The target is a putative DUF2384 protein from Alphaproteobacteria, and the chain used here may be just one domain of it.

Target sequence: MPELRRIEPHVAAPAPQFSDEEIQAMQRAFIKLAELWGMTDEQASVLMGDISVRTFRRWKAGEFGRAGIDTAARLSNIMGIHKALRLLFKEPARGYGWIKRPNTAFGGSTALDVMLGGQITDIMRVRRYLDAMRGPW

Starting binder, a 65-residue minibinder with three helices: MSKEVKDLLKFAERFEKLEKKDELSDEEVFAMFKYLKWLIKEVLANSGNLSESELETVYRIAKKV

A model of the two together, with the target as the first chain:
């Protein structure tokens, strides 16, 4: 007799799992990247979602704590943006500057303005744009 | 050296020079980057008689893309 398959929400595919060491490495990289992209501490905390400016300042002091799944996903996407810029632009400073330049693809806004919308999907929009500009292999 | 590898190398060198001189808009950088990637794919798709040194040249360029 065929058994009816129980339908359960299989939906939440797990976010990519990162070790604590990998997350901390991404946190250190993000601190440097926030400086290179010319972000204030307030802006950097917005990109990280539900963390406070005080929490971001603790990261800068070496107090990383335990980052949640959402923060790790945001860090991962920002690392992807950084990688794409380093591949696209031979001069690193040009890539760092690109974040702040008005862009017709964003309706005249900057990529930083888009990401300051504060949703992970805002960050993913910028990442997807850059991945499209790199083209497929 | 084959014509295809010569053309690829010439394009890659031109692109690098223009980018270093800041003579390209961001859109032009993106367009030339895509074209370079396309050229690499075309050269590798037709790579049957490339020498080992020619393949090394192509892979060196591809590593930066």
């Amino acid at each position: 007799m065929p058994e009816l398959r129980r339908i359960e929400p299989h939906v939440a595919a797990p976010a990519p799992q990162f070790s604590d060491e990998e997350i901390q490495a991404m946190q250190r990289a993000f601190i440097k990247l926030a400086e290179l992209w010319g972000m204030t501490d307030e802006q950097a905390s917005v990109l990280m979602g539900d963390i406070s400016v005080r929490t971001f300042r603790r990261w800068k002091a070496g107090e990383f704590g335990r980052a949640g799944i959402d923060t790790a996903a945001r860090l991962s996407n920002i690392m992807g943006i950084h990688k794409a810029l380093r591949l696209l632009f031979k001069e690193p400073a040009r890539g760092y500057g690109w974040i702040k330049r008005p862009n017709t693809a964003f309706g005249g806004s900057t990529a930083l303005d888009v990401m300051l919308g504060g949703q992970i999907t805002d960050i993913m929009r910028v990442r997807r744009y850059l991945d499209a500009m790199r083209g497929p292999w | 050296m084959s014509k295809e590898v010569k053309d690829l190398l010439k394009f890659a060198e031109r692109f690098e020079k223009l980018e270093k001189k800041d003579e390209l808009s961001d859109e032009e950088v993106f367009a030339m980057f895509k074209y370079l990637k396309w050229l690499i794919k075309e050269v590798l798709a037709n790579s049957g008689n490339l020498s080992e040194s020619e393949l090394e040249t192509v892979y060196r360029i591809a590593k930066k893309v």

The target's site combines hydrophobic residues (Leu87, Leu88, Phe89, Trp98, Tyr129, Met133) with basic ones (Lys90, Arg94, Arg101, Arg134) and a tail made of Gly135, Pro136 and Trp137. Throughout, residues numbered up to 65 are the binder's, and higher numbers are the target's.

Every structure and every effect on binding described here is computed, and none is measured. Each design is compared with the baseline, meaning the best design so far.

## Design 1

Would Glu19Arg + Val29Ala help or hurt the interaction with the target? It is predicted to hurt badly.

In the starting binder, Glu19 on the first helix lies against the target's Phe89 and Lys90 and hydrogen-bonds to the Lys90 backbone. Val29, on the second helix, also touches Phe89. The variant cannot be placed reliably on the target, so its contacts are unknown. Arginine may be repelled by Lys90, and alanine offers Phe89 less hydrophobic surface, but the two effects cannot be separated. Neither mutation is kept.

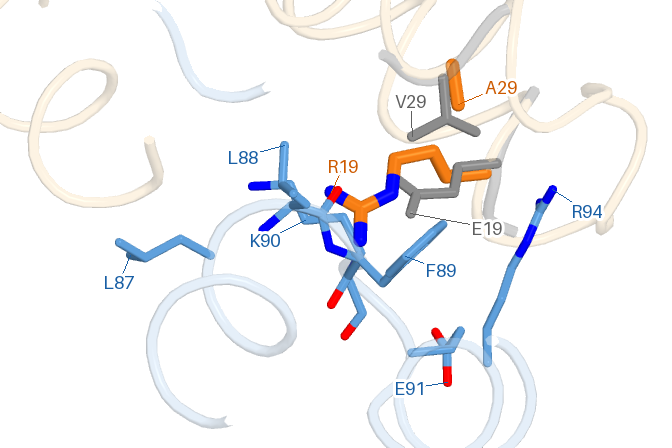
Glu19Arg + Val29Ala laid onto the earlier pose near the target's Phe89, Lys90 and Arg94, with old side chains in gray, new ones in orange and target residues in blue. Throughout, dashed lines are the polar contacts of just the one model drawn; the text counts only contacts that most of the models share.

## Design 2

Would the Lys34Arg variant bind the target more weakly than the baseline, or more strongly? Much more strongly, by prediction.

Lys34, on the second helix, rests on the target's Met133. Arginine keeps that contact and also reaches Gly135, while Glu19 slips off Phe89. The charge is unchanged, so the gain probably comes from arginine's longer reach and broad, flat guanidinium group, which can cover more of the start of the target's tail. Lys34Arg enters the baseline.

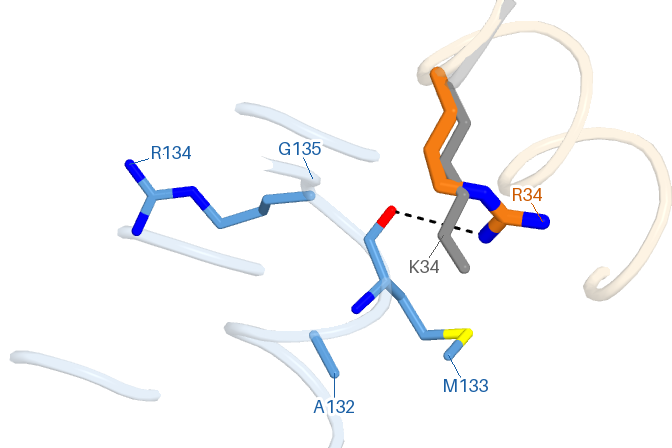
Lys34Arg beside the target's Met133, Arg134 and Gly135.

## Design 3

Does Glu19Gln + Phe33Tyr make the binder bind better? Yes, predicted binding goes up.

Gln19 drops the negative charge but keeps glutamate's packing on the target's Lys90 and its hydrogen bond to that residue's backbone. On the second helix, Tyr33 sits against Leu87, Leu88 and Arg134 as phenylalanine does, and adds a hydrogen bond to Arg134. The backbone of the binder's last residue, Val65, gains one to Arg134 too. This extra polar bonding may explain the improvement, though neither mutation is tested alone. Both are carried forward.

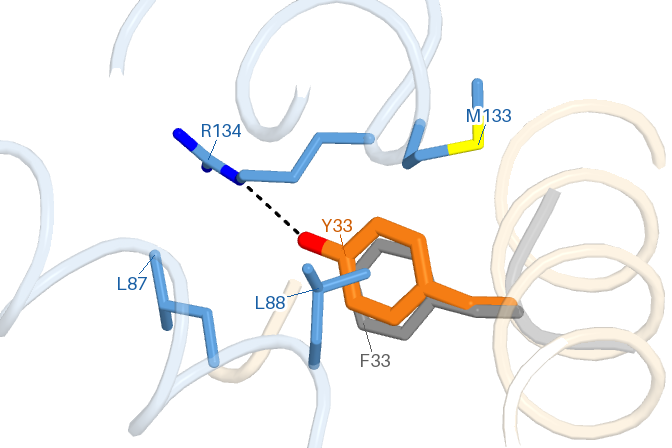
Phe33Tyr with the target's Leu87, Leu88 and Arg134.

## Design 4

Might the Glu16Asp + Tyr33His + Lys41Arg + Lys64Arg variant be expected to bind more poorly? No, it is expected to bind better.

On the first helix, Glu16 only leans on the target's Lys90, whereas the shorter Asp16 also forms a salt bridge with it. His33 gives up tyrosine's hydrogen bond to Arg134, but its ring still meets Leu87, Leu88 and Arg134. Arg41, on the second helix, does what lysine does there, bonding to the Pro136 backbone and lying along Trp137.

On the third helix, Lys64 only grazes Leu87 and Lys90, and Arg64 puts its positive charge near Lys90, which would normally be unfavorable. Ala62 comes into contact with Trp137. The gain cannot be assigned to any one mutation, and all four join the baseline.

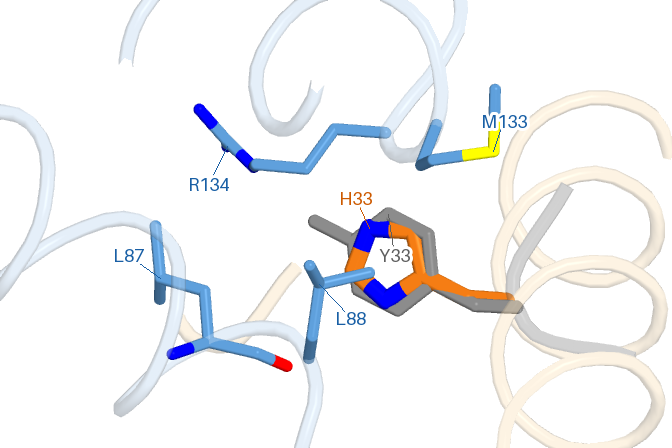
Tyr33His with the target's Leu87, Leu88 and Arg134.

## Design 5

Would Ala12Ser help or hurt the interaction? Neither, really, according to the prediction.

Position 12, on the first helix, makes no lasting contact with the target as either residue, so the added hydroxyl has no partner there. The salt bridge between Asp16 and the target's Lys90 disappears without evident cost, which suggests that it contributes little. Ala12 stays.

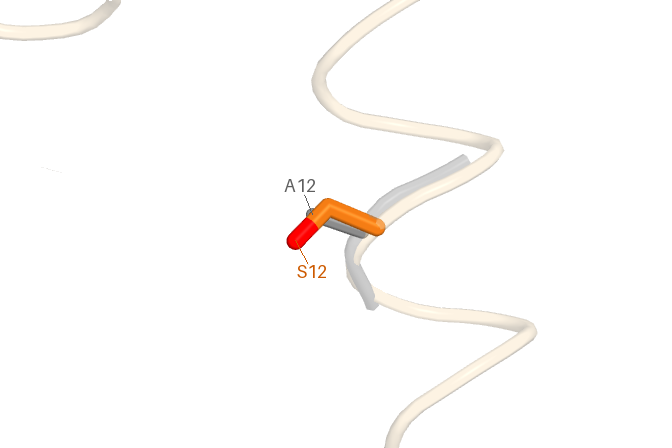
Ala12Ser, with no target residue close enough to be drawn.

## Design 6

Would the Asp22Asn + Glu23Ala variant bind more weakly than the baseline, or more strongly? Far more weakly, the prediction says.

Both positions lie in the loop between the first two helices. Asp22 forms a salt bridge with the target's Arg94, while Glu23 has no steady partner on the target. With both acids gone, no dependable binding arrangement emerges. The lost charge pairing at position 22 is the likelier cause, although this design alone cannot establish that. The baseline is unchanged.

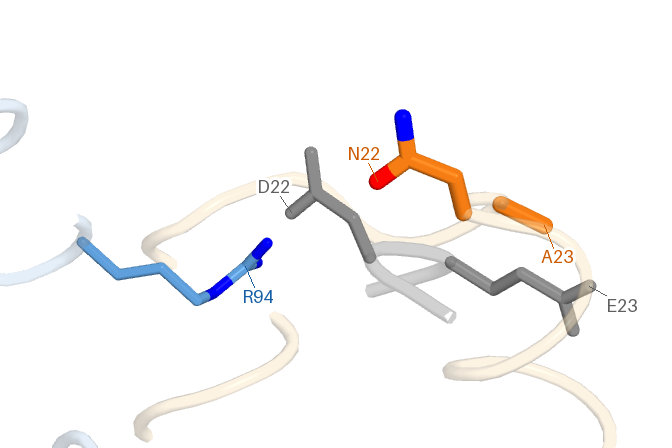
Asp22Asn + Glu23Ala near the target's Arg94.

## Design 7

Does Lys6Arg + Ala45Arg improve binding? No, computed binding stays about the same.

Position 6 is on the first helix and position 45 on the second, and neither engages the target before or after mutation. Arginine presumably offers little where there is nothing for it to reach. The pair is not adopted.

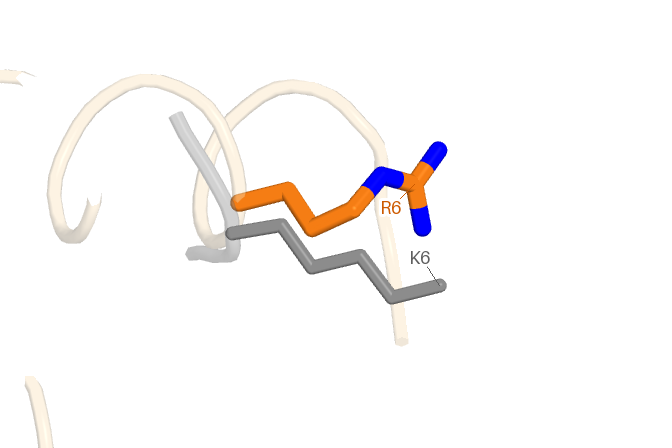
Lys6Arg, with no target residue in range.

## Design 8

Might the Ile40Ala + Glu56Ala variant be expected to bind more poorly? Yes, much poorer binding is expected.

Ile40, on the second helix, packs against the target's Trp137. Ala40 still touches it, but has only a methyl group to offer the large indole ring. Val65 also loses both its contact with Trp137 and its backbone hydrogen bond to Arg134. Position 56, on the third helix, stays clear of the target either way. A looser fit around Trp137 is the plausible explanation, and both mutations are dropped.

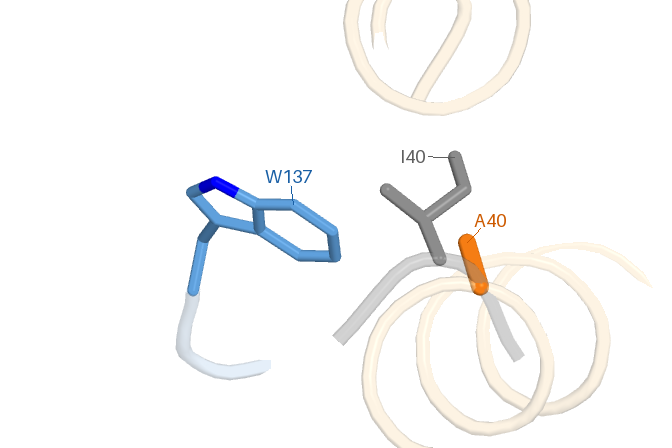
Ile40Ala next to the target's Trp137.

## Design 9

Would Ala45Arg on its own help or hurt? It is predicted to do neither.

As in design 7, neither alanine nor arginine at this position holds a contact with the target. The result also makes it unlikely that the earlier pair hid a gain canceled by a loss. The baseline keeps Ala45.

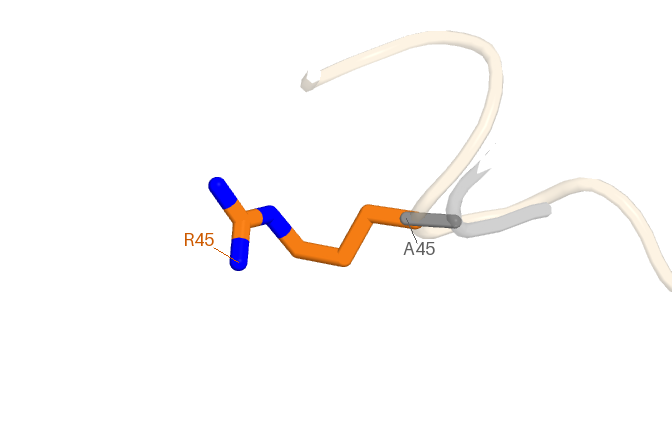
Ala45Arg, with no target residue near enough to show.

## Design 10

Would the Leu24Glu + Asp26Glu + Phe30Leu + Ala62Met variant bind more weakly or more strongly? Much more weakly, in the prediction.

In the baseline, the backbone of loop residue Leu24 hydrogen-bonds to the target's Arg94. On the second helix, Asp26 forms salt bridges with Arg94 and Arg101 and touches Phe89 and Trp98, while Phe30 nestles among Leu88, Phe89, Trp98 and Met133. Ala62 meets Trp137.

The modelled placement of the variant is too uncertain to give new contacts. Glutamate at 26 may carry the charge too far, leucine may underfill the space around Phe30, and methionine may crowd Trp137. Glu24 could also alter the loop. Any of these might be responsible, and none is kept.

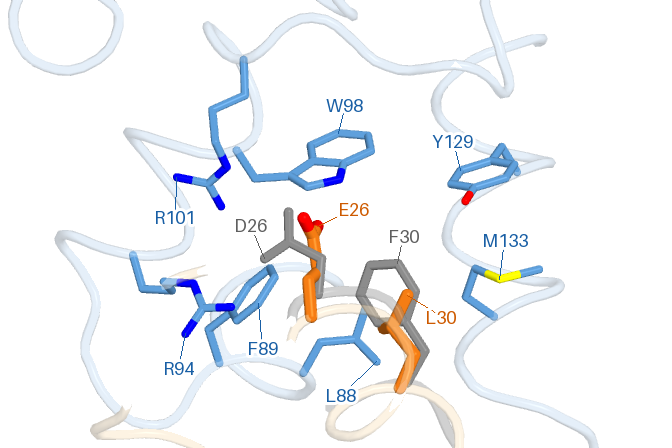
Asp26Glu + Phe30Leu laid onto the earlier pose among the target's Phe89, Arg94, Trp98, Arg101 and Met133.

## Design 11

Does Val29Trp + Phe30Trp + Lys37Gln + Val65Tyr give better binding? No, predicted binding is far worse.

Val29 and Phe30 both lie against the target's Phe89. Lys37, on the second helix, hydrogen-bonds to the backbone of Arg134 and Gly135 and packs along Arg134 and Trp137, despite sharing Arg134's charge. Val65 touches Trp137 as well.

No convincing complex is found for the variant. Three larger aromatic side chains may overcrowd surfaces that already fit, and the shorter, neutral glutamine may miss lysine's backbone partners. The individual effects are unknown, and the baseline stands.

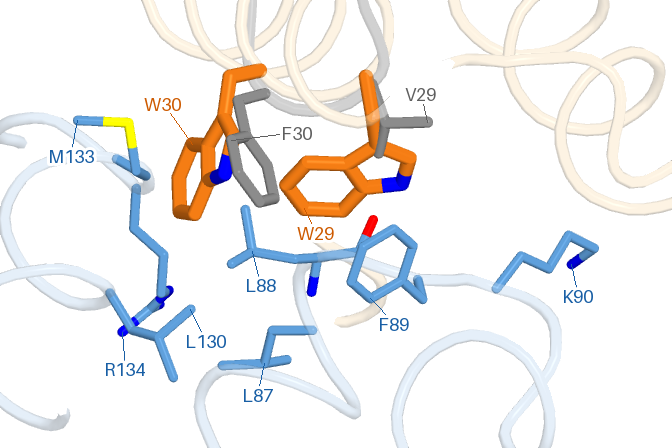
Val29Trp + Phe30Trp laid onto the earlier pose near the target's Leu88, Phe89 and Met133.

## Design 12

Might the Leu24Lys + Phe30Leu + His33Tyr + Lys37Arg variant be expected to bind more poorly? Yes, it is expected to bind far more poorly.

The variant has no well-defined position on the target, so only the old contacts offer clues. Lys24 brings a positive charge to the residue whose backbone bonds to the target's Arg94. Leu30 again removes the ring from the hydrophobic patch, and the bulkier Arg37 may not fit lysine's place beside Arg134 and Gly135. Tyr33 is the least suspect, since it sits well against Leu87, Leu88 and Arg134 in design 3. All four mutations are discarded.

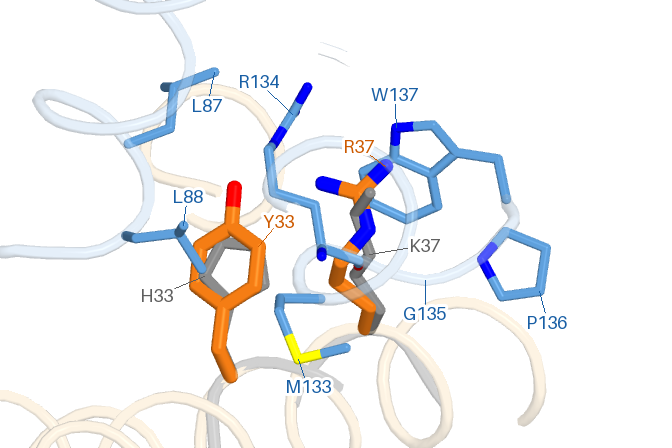
Lys37Arg + His33Tyr laid onto the earlier pose by the target's Leu87, Leu88, Arg134, Gly135 and Trp137.

## Design 13

Would Glu56Ala alone help or hurt? Neither, as far as the prediction shows.

Position 56 remains out of contact with the target. This sheds light on design 8: because Glu56Ala is harmless by itself, the large loss there most likely comes from Ile40Ala and its reduced packing on the target's Trp137. Glu56 is retained.

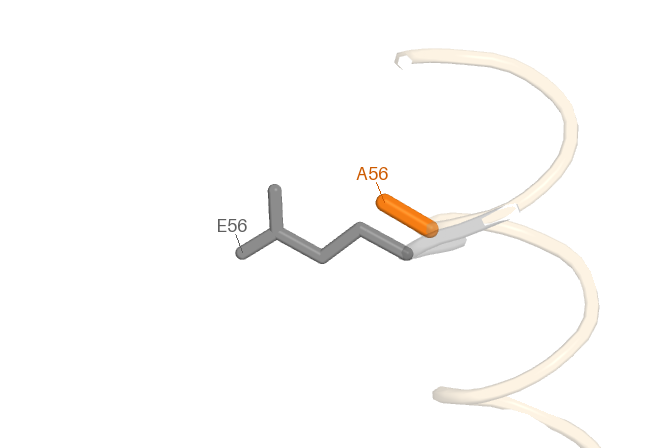
Glu56Ala, with no target residue close enough to appear.

## Design 14

Would the Glu13Lys + Ala45Arg variant bind more weakly or more strongly? Probably neither, as the two designs are predicted to be roughly equal.

Positions 13, on the first helix, and 45 have no stable target contacts in either form. Even a charge reversal seems to be tolerated when it lies away from the target's basic residues. Neither mutation is carried forward.

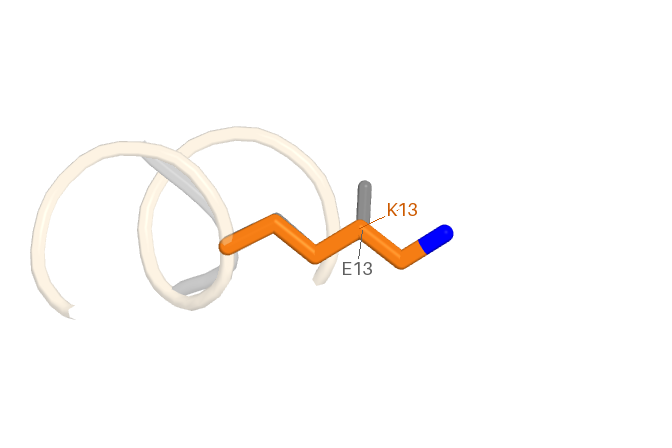
Glu13Lys, with no target residue nearby to draw.

## Design 15

Does Asp22Asn by itself make the binder bind better? No, it is predicted to bind far worse.

Asparagine is nearly the same size and shape as aspartate, but it has no charge and cannot keep the salt bridge with the target's Arg94. This small change is enough to leave the binder without a credible modelled complex. It can therefore account for design 6 without Glu23Ala, and it points to the negative charge as the important feature. Asp22 stays.

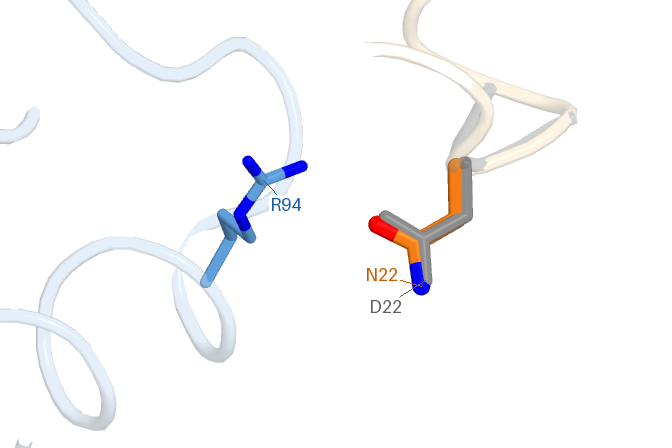
Asp22Asn laid onto the earlier pose beside the target's Arg94.

## Design 16

Might the Gln19Tyr variant be expected to bind more poorly? Yes, poorer binding is expected.

Tyr19 keeps glutamine's packing and backbone hydrogen bond at the target's Lys90. It also reaches Phe89 and Glu91 and hydrogen-bonds to the latter. Elsewhere, however, Asp16 comes off Lys90, Arg34 loses a hydrogen bond to the Met133 backbone, and Val65 loses its bond to Arg134. The bulky ring may shift the whole binder, so that local gains are outweighed across the interface. Gln19 remains.

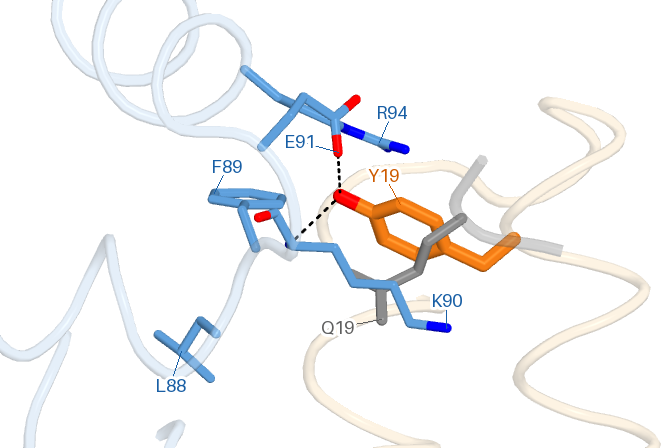
Gln19Tyr with the target's Phe89, Lys90 and Glu91.

## Design 17

Would Ile40His + Arg64Asn help or hurt the interaction? It is predicted to hurt a great deal.

Asn64 removes a positive charge from near the target's Lys90, which looks favorable, while His40 replaces the hydrophobic side chain on Trp137 with a polar ring. The variant's position on the target is left unresolved. Given design 8, position 40 is the stronger suspect, though Arg64Asn is never tested alone. Neither mutation is adopted.

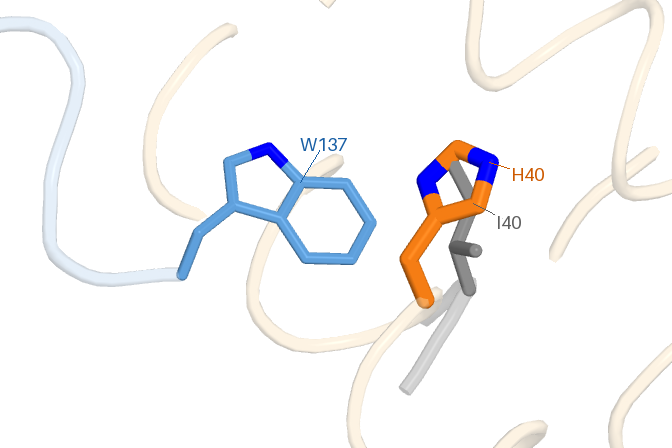
Ile40His beside the target's Trp137.

## The final binder

The best design overall is design 4, which differs from the start by Glu16Asp + Glu19Gln + Phe33His + Lys34Arg + Lys41Arg + Lys64Arg. It is predicted to bind far better than the starting binder, and its interface is modelled with confidence.

Final sequence: MSKEVKDLLKFAERFDKLQKKDELSDEEVFAMHRYLKWLIREVLANSGNLSESELETVYRIAKRV

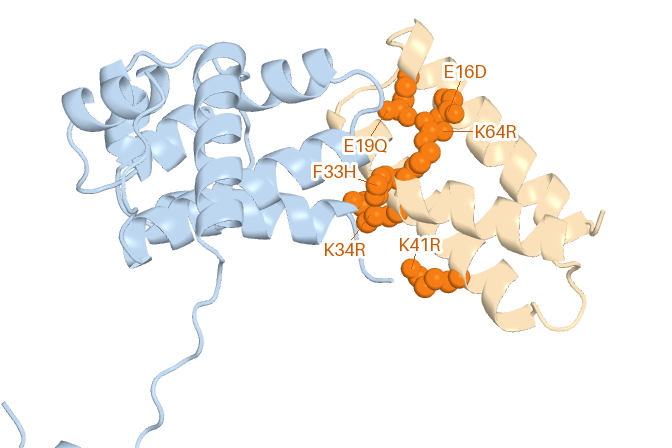
The whole final complex, with the target in pale blue, the binder in pale orange and the side chains that differ from the start as orange spheres.

## What this target wants

The predictions favor an acidic anchor against the target's Arg94 and Arg101. Asp22 is the clearest requirement, and Asp26 and the Leu24 backbone reinforce it. In the middle of the site, they favor keeping Val29 and Phe30 on the hydrophobic patch around Phe89, although these two, like positions 24 and 26, are changed only in combination. Position 33 accepts a phenylalanine, tyrosine or histidine ring against Leu87, Leu88 and Arg134.

Along the target's tail, the predictions favor long basic side chains that can both pack and bond to the backbone. Arg34 gives the clearest gain, and Lys37 and Arg41 work alongside it. Trp137 appears to need a substantial hydrophobic partner at position 40, such as isoleucine, with Ala62 and Val65 close by. Beside Lys90, a slim polar residue such as Gln19 is preferred to tyrosine.

The predictions argue against neutralizing Asp22, shrinking Ile40 or making it polar, and adding bulk where the fit is already close. The mutations tried at positions 6, 12, 13, 45 and 56, all away from the interface, offer no predicted gain.